# Tuning an antibody against a NUDIX hydrolase

The surface this antibody Fv covers, on a NUDIX-family hydrolase from Lachnospiraceae, centres on an acidic loop and the helix that follows it, which presents a phenylalanine beside a lysine. Every structure and outcome described here is computed rather than measured.

Target sequence: MLIAERIRGRRKTMSEQIKRVNRELKFKGTIIDFYQDTMEINGDHTVVWDFIKHKGAAAVVPVTEDGKILMVRQYRNALERYTLEIPAGALDEEGEPGFKCAARELEEETGYKSEELEWLITLRTTVAFCNEKIEVYVAKNLIPSNSI

Starting antibody: VH: EVQLQESGPSLVKPSQTLSLTCSVTGDSVSNFSWSWIRKFPGNKLEYMGYIRDSGTIYYHPSLKSRISITRDTSKNQHYLQLSSVTTEDTATYYCANLLRGYWGEGTLVTVSA VL: DIVLTQSPATLSVTPGDSVSLSCRASQSLLIILHWYQQKSHESPRLLIKYAKELVSGIPSRFSGSGSGTDFTLSINSVETEDFGMYFCQQDYTDLVTFGGGTKLEIK

Predicted complex (target, then binder):
Amino acid sequence: MLIAERIRGRRKTMSEQIKRVNRELKFKGTIIDFYQDTMEINGDHTVVWDFIKHKGAAAVVPVTEDGKILMVRQYRNALERYTLEIPAGALDEEGEPGFKCAARELEEETGYKSEELEWLITLRTTVAFCNEKIEVYVAKNLIPSNSI
Amino acid sequence: EVQLQESGPSLVKPSQTLSLTCSVTGDSVSNFSWSWIRKFPGNKLEYMGYIRDSGTIYYHPSLKSRISITRDTSKNQHYLQLSSVTTEDTATYYCANLLRGYWGEGTLVTVSA
Amino acid sequence: DIVLTQSPATLSVTPGDSVSLSCRASQSLLIILHWYQQKSHESPRLLIKYAKELVSGIPSRFSGSGSGTDFTLSINSVETEDFGMYFCQQDYTDLVTFGGGTKLEIK
Repeated sequence: MLIAERIRGRRKTMSEQIKRVNRELKFKGTIIDFYQDTMEINGDHTVVWDFIKHKGAAAVVPVTEDGKILMVRQYRNALERYTLEIPAGALDEEGEPGFKCAARELEEETGYKSEELEWLITLRTTVAFCNEKIEVYVAKNLIPSNSI
Repeated sequence: EVQLQESGPSLVKPSQTLSLTCSVTGDSVSNFSWSWIRKFPGNKLEYMGYIRDSGTIYYHPSLKSRISITRDTSKNQHYLQLSSVTTEDTATYYCANLLRGYWGEGTLVTVSA
Repeated sequence: DIVLTQSPATLSVTPGDSVSLSCRASQSLLIILHWYQQKSHESPRLLIKYAKELVSGIPSRFSGSGSGTDFTLSINSVETEDFGMYFCQQDYTDLVTFGGGTKLEIK
């Protein structure tokens, strides 16, 4: 892949200027907070954008010795059905490290734990109106948890 | 800068309820867990419990029957109540946000007749 | 309960010495182990989080190592302000526990 864009590319001078001038909490939910943001566009008008604040989450890909992935079956009310998913859960609080959350959710949802959690990727899932961030880890050398 | 300050009586009689306030300034209590920890004579630290911004509470199992942690978000304060105290509850009591490493100055509470 | 055993209980040193303080956990914590300093009449001060991460504003002579059940706090070239109590702490579970402490003292 060439990087020709950097050699030639400069953006035109008429880029949109967007500034948040207010953020108002409209509803505090159980796991999310709903805000409305007043945005100033190019200094000449304002619009209101919806914003959902989420503290974040972590997920884990648990790899068995034979190279398969442990999955969990979970009811998702938003879809009104069961899904097959990798283990995942919300952070206990804003600022909790993703690897700590991933380790906890792996043990709670599968009954296994791992000394080998490695960051894989970070996802931004719903960027149009939500700041959710999901850190995804790979867990190898799964061992049964004694706490179950 | 975040500041935590414990306040309350320094002397409590046996069988009474110990009541302490933690006042938080410089930040909101949103998305934070606020903890109570005590340090006994002899430098032993004991975790007592927390309250999250959601209102979810955790208590140390050994204290569960006599501890209460509450808050008032409009005052940005947390409260500790420990009932039926004995001289073994004599300690320096701290409020803290453990994730961020913020600790109050601590307050010595002596339980004595 | 997860028990944290610190050793030695007391460590007597001369300023300029390098020292290592041990914390052993009763079960694996991965790297979810933190180190505090507490000087006389002061609140605990977080030095190291998650076994190895130096907290902003803490001098670089402090470092942490280890994982699983065995953790070490190292102080390279102890300074006079470093004397006091050192505690390890885990929050791998909601039942947070502390070690018994190591007293770092002069001589």

HC and LC mark the antibody's heavy and light chains, each numbered sequentially. Every mutant is made from, and compared with, the parent sequence, meaning the best design so far.

## The light chain over the helix

Problem: What follows from changing LC isoleucine 32 to proline and LC tyrosine 50 to glutamine?

Solution: Predicted affinity falls steeply. In the parent sequence, LC Ile32 in CDR-L1 rests against target Phe99 and Lys100, while LC Tyr50 in CDR-L2 covers target Pro97 and Phe99. The mutant has no reliable placement. Proline may distort its loop and glutamine gives up an aromatic face, but their effects cannot be separated.

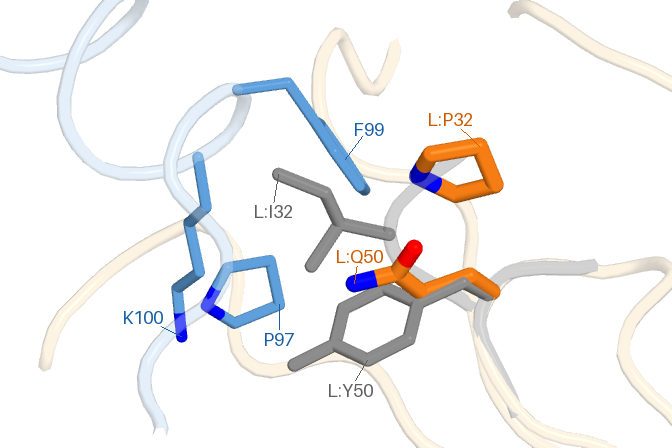
LC isoleucine 32 to proline and tyrosine 50 to glutamine, overlaid on the parent pose, with old side chains gray, new ones orange, and target Pro97, Phe99 and Lys100 blue. The close-ups each come from a single predicted structure, whose polar contacts are dashed; only those that persist from model to model count as bonds in the text.

Problem: How does the antibody fare with LC serine 28 to lysine and LC isoleucine 32 to arginine?

Solution: It ranks far lower. LC Ser28 originally hydrogen-bonds to target Glu115, which a lysine might suit. Arginine, however, would replace hydrophobic packing with a positive charge beside target Lys100. That repulsion is only an inference, since the mutant's binding mode is uncertain.

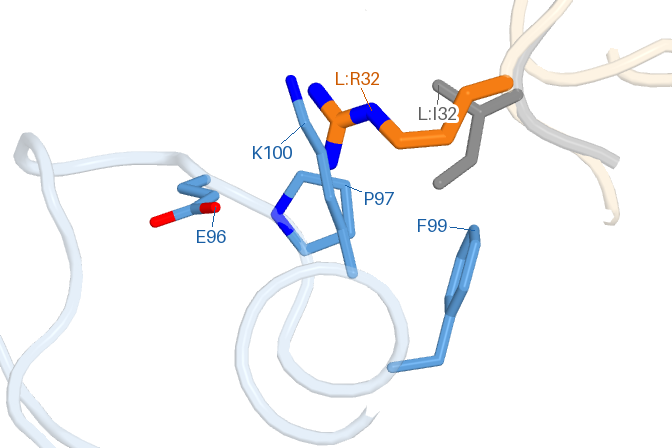
LC isoleucine 32 to arginine, overlaid on the parent pose near target Glu96, Pro97, Phe99 and Lys100.

## The acidic loop and the neighbouring helix

Problem: What is the effect of HC serine 33 to valine with LC serine 28 to threonine?

Solution: The predicted effect is strongly negative. HC Ser33 in CDR-H1 hydrogen-bonds to target Glu93 through both backbone and side chain. Valine has no hydroxyl to offer that carboxylate, whereas LC Thr28 keeps one. This makes valine the likelier cause, though it is not tested alone and no dependable complex emerges.

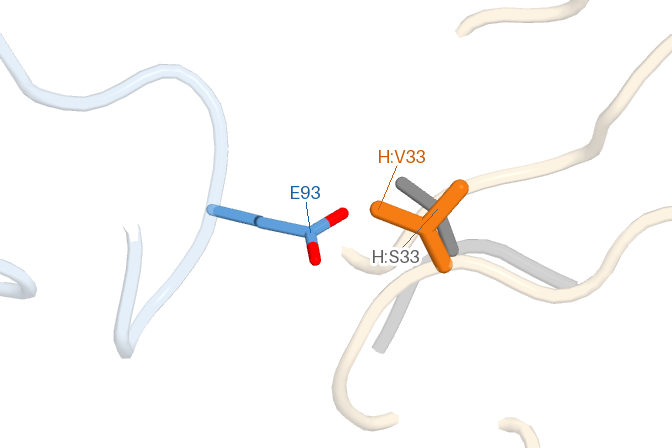
HC serine 33 to valine, superimposed on the parent pose beside target Glu93.

Problem: What does LC leucine 95 to proline do?

Solution: It is expected to reduce affinity greatly. LC Leu95 in CDR-L3 has no lasting contact with the target, so contacts do not explain why the pose becomes uncertain. Proline may reshape the loop carrying LC Asp91, which forms a salt bridge with target Lys100.

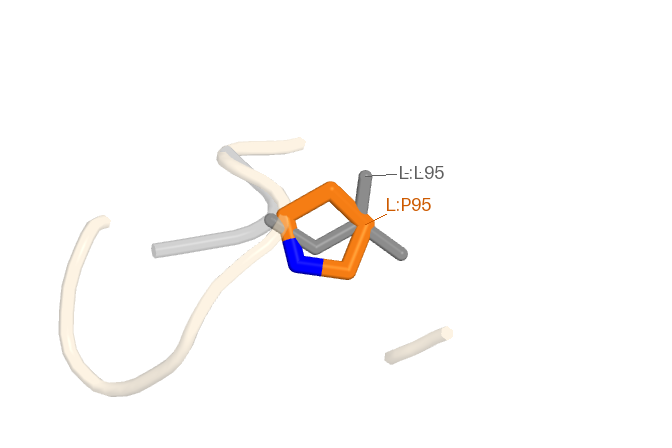
LC leucine 95 to proline, overlaid on the parent pose, with no target residue near enough to draw.

Problem: Where does a mutant with LC leucine 30 to valine and LC isoleucine 32 to tryptophan stand?

Solution: It comes out far behind in the prediction, without a trustworthy pose. Valine shortens a side chain that leans on target Glu115. Tryptophan, although hydrophobic, may be too bulky for isoleucine's place against target Phe99 and Lys100. Either could contribute.

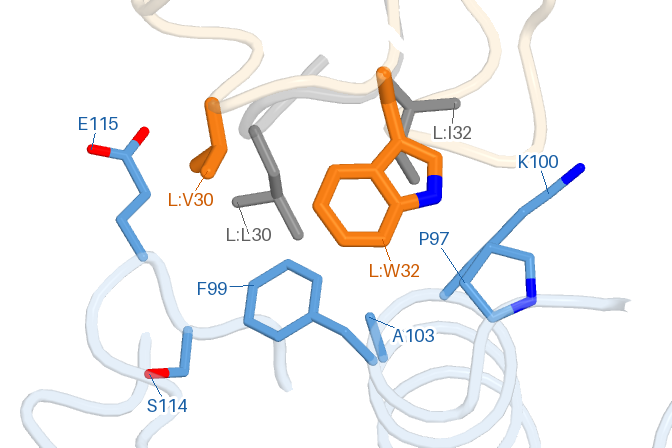
LC leucine 30 to valine and isoleucine 32 to tryptophan, with target residues including Phe99, Lys100 and Glu115.

Problem: What happens with HC leucine 99 to serine and LC tyrosine 50 to glutamine?

Solution: Predicted affinity falls sharply. HC Leu99 in CDR-H3 lies against target Glu93 and Gly95, and LC Tyr50 against target Pro97 and Phe99. Smaller, polar replacements probably remove useful packing, and the antibody can no longer be placed with confidence.

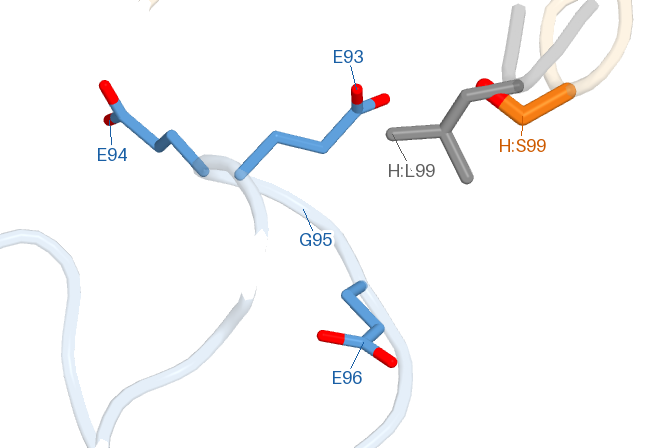
HC leucine 99 to serine, overlaid on the parent pose along target Glu93, Glu94, Gly95 and Glu96.

Problem: How do HC serine 33 to threonine and LC isoleucine 31 to valine affect the design?

Solution: The mutant ranks higher and becomes the parent sequence. HC Thr33 keeps a hydrogen bond to target Glu93, although the backbone bond is lost, and LC Val31 still touches target Phe99. Both mutations preserve side-chain character. The contacts do not explain the gain, and neither mutation can take sole credit.

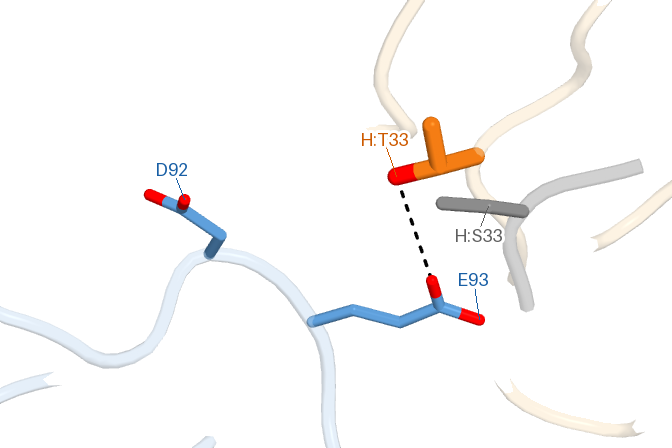
HC serine 33 to threonine beside target Asp92 and Glu93.

Problem: What comes of HC phenylalanine 32 to asparagine with LC aspartate 91 to glutamate?

Solution: The pair is expected to reduce affinity severely. HC Phe32 only grazes target Glu93, whereas LC Asp91 holds target Lys100 through a salt bridge and a backbone hydrogen bond. Glutamate keeps the charge, but its length may spoil that geometry, and asparagine may unsettle CDR-H1. With no reliable pose, both remain possible.

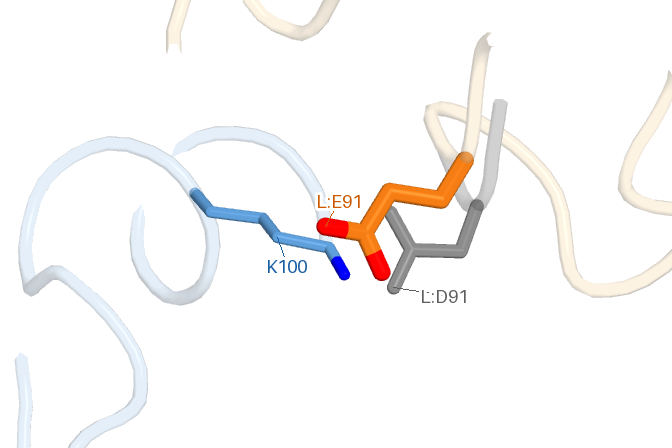
LC aspartate 91 to glutamate beside target Lys100.

Problem: How does LC valine 31 to tryptophan perform alongside LC isoleucine 32 to glutamate?

Solution: This mutant ranks much lower, and its placement is unresolved. Both parent residues sit against target Phe99. Glutamate could in principle pair with target Lys100, but a charge and a bulky ring together probably fit this hydrophobic patch poorly.

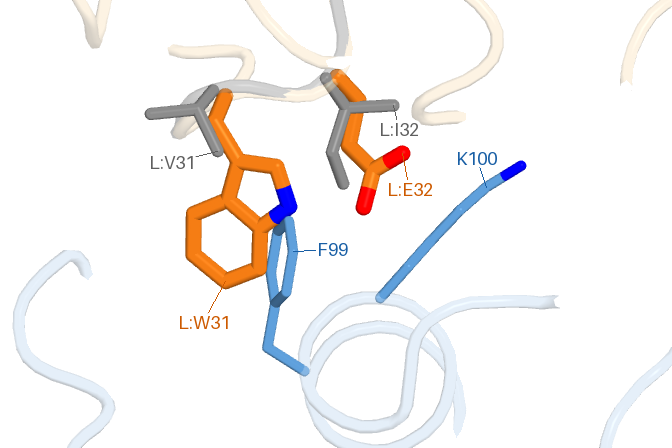
LC valine 31 to tryptophan and isoleucine 32 to glutamate, overlaid on the parent pose at target Phe99 and Lys100.

## The heavy-chain loops around target Asp92 and Glu93

Problem: What does HC phenylalanine 32 to leucine do by itself?

Solution: Predicted affinity rises, and leucine joins the parent sequence. Like phenylalanine, it merely brushes target Glu93, so direct contact offers no explanation. A medium-sized hydrophobic side chain may support CDR-H1 better.

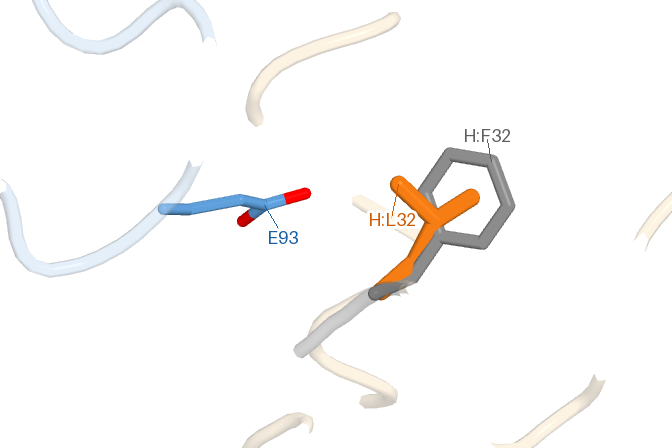
HC phenylalanine 32 to leucine near target Glu93.

Problem: What results from HC arginine 52 to tyrosine and HC leucine 99 to threonine?

Solution: The predicted effect is negative, and the antibody adopts a different pose. HC Arg52 in CDR-H2 forms a salt bridge with target Asp92, but tyrosine finds no stable partner. HC position 99 leaves target Glu93, Gly95 and Glu96 for target Glu40, Gly43 and Asp44, hydrogen-bonding to the backbone of the last. Together, the mutations seem to loosen the modelled hold on the acidic loop.

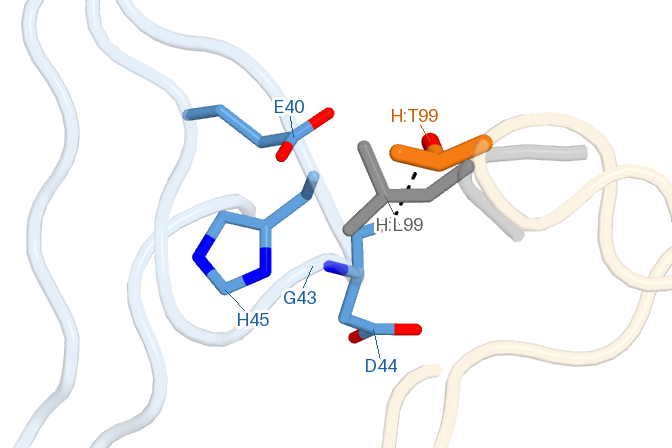
HC leucine 99 to threonine near target Glu40, Gly43, Asp44 and His45, with the parent antibody overlaid on the new pose.

Problem: How does the design respond to HC asparagine 31 to aspartate and HC leucine 32 to tryptophan?

Solution: It comes out behind in the prediction. Neither parent residue has much target contact. In the mutant's altered pose, HC Asp31 skims target Lys12 and Thr13, while HC Trp32 lies on target Asn42 and Asp44. Added negative charge or bulk may disfavor the original position by the acidic loop.

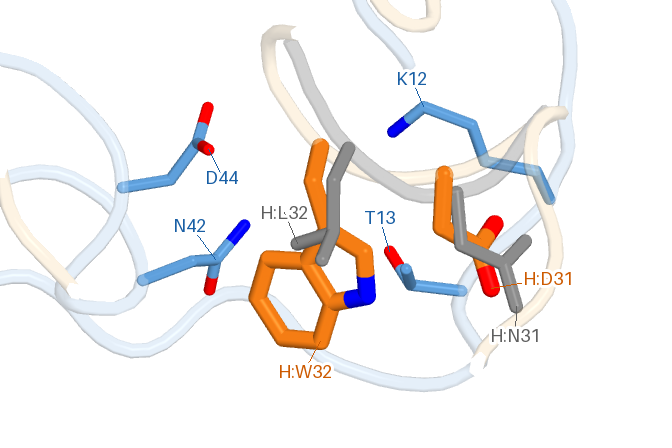
HC asparagine 31 to aspartate and leucine 32 to tryptophan near target Lys12, Thr13, Asn42 and Asp44, with the parent antibody overlaid on the new pose.

Problem: What is the outcome of HC threonine 33 to lysine with LC serine 28 to histidine?

Solution: The pair is expected to enhance affinity, and both are carried forward. Where threonine hydrogen-bonds to target Glu93, HC Lys33 makes a backbone hydrogen bond to it and adds packing and a salt bridge with target Asp92. LC His28 trades serine's hydrogen bond to target Glu115 for packing. Charge complementarity plausibly helps, even though HC Arg52 now approaches the like-charged target Lys55, but histidine may contribute too.

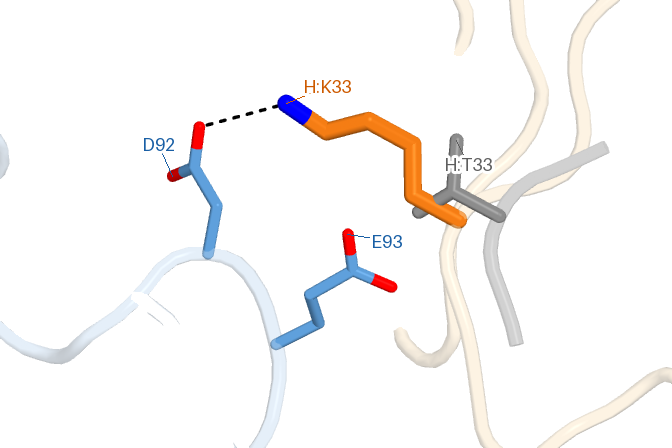
HC threonine 33 to lysine beside target Asp92 and Glu93.

Problem: What happens on changing HC arginine 52 to methionine?

Solution: Predicted affinity stays about level, and the parent sequence keeps arginine. Methionine still rests on target Asp92 and removes the repulsion with target Lys55. However, it gives up the salt bridge to target Asp92 and the hydrogen bond to that residue's backbone, and HC Asp53 loses its salt bridge with target Lys55. Meanwhile, HC Asn31 gains a backbone hydrogen bond with target Glu94, and HC Lys33 packs against target Glu93 but nears the positive target Lys100. These changes appear to cancel.

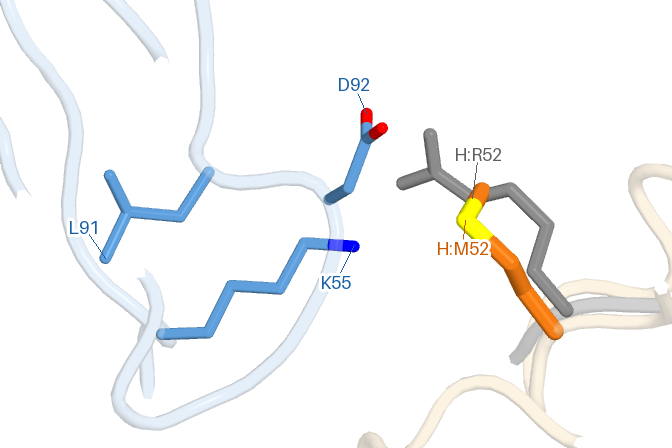
HC arginine 52 to methionine among target Lys55, Leu91 and Asp92.

## The whole interface

The best design carries HC Leu32, HC Lys33, LC His28 and LC Val31, and ranks far higher than the start in the prediction.

Final antibody: VH: EVQLQESGPSLVKPSQTLSLTCSVTGDSVSNLKWSWIRKFPGNKLEYMGYIRDSGTIYYHPSLKSRISITRDTSKNQHYLQLSSVTTEDTATYYCANLLRGYWGEGTLVTVSA VL: DIVLTQSPATLSVTPGDSVSLSCRASQHLLVILHWYQQKSHESPRLLIKYAKELVSGIPSRFSGSGSGTDFTLSINSVETEDFGMYFCQQDYTDLVTFGGGTKLEIK

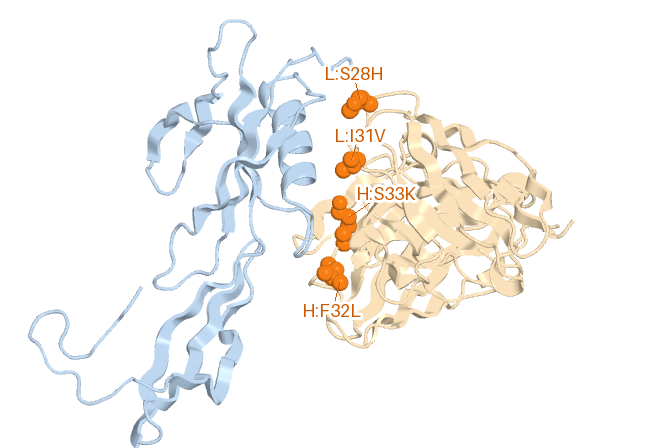
The final complex, with the target pale blue, the antibody pale orange, and side chains that differ from the start as orange spheres.

Over target Pro97, Phe99 and Lys100, the predictions favor compact hydrophobic residues at LC 31 and 32 and an aromatic at LC 50, with LC Asp91 pairing with the lysine. Nearby, LC His28 and Leu30 cover target Glu115.

Along the acidic loop, they favor a hydrogen-bond donor or positive charge at HC 33, leucine packing at HC 99, and a moderate hydrophobic side chain at HC 32. HC 52 accepts arginine or methionine, so its salt bridge appears dispensable, at least with HC Lys33 present.

The predictions argue against proline at LC 95. More tentatively, because these mutations come in pairs, they disfavor charge, bulk or proline at LC 32, smaller polar residues at LC 50 and HC 99, and added acidity or bulk at HC 31 and 32.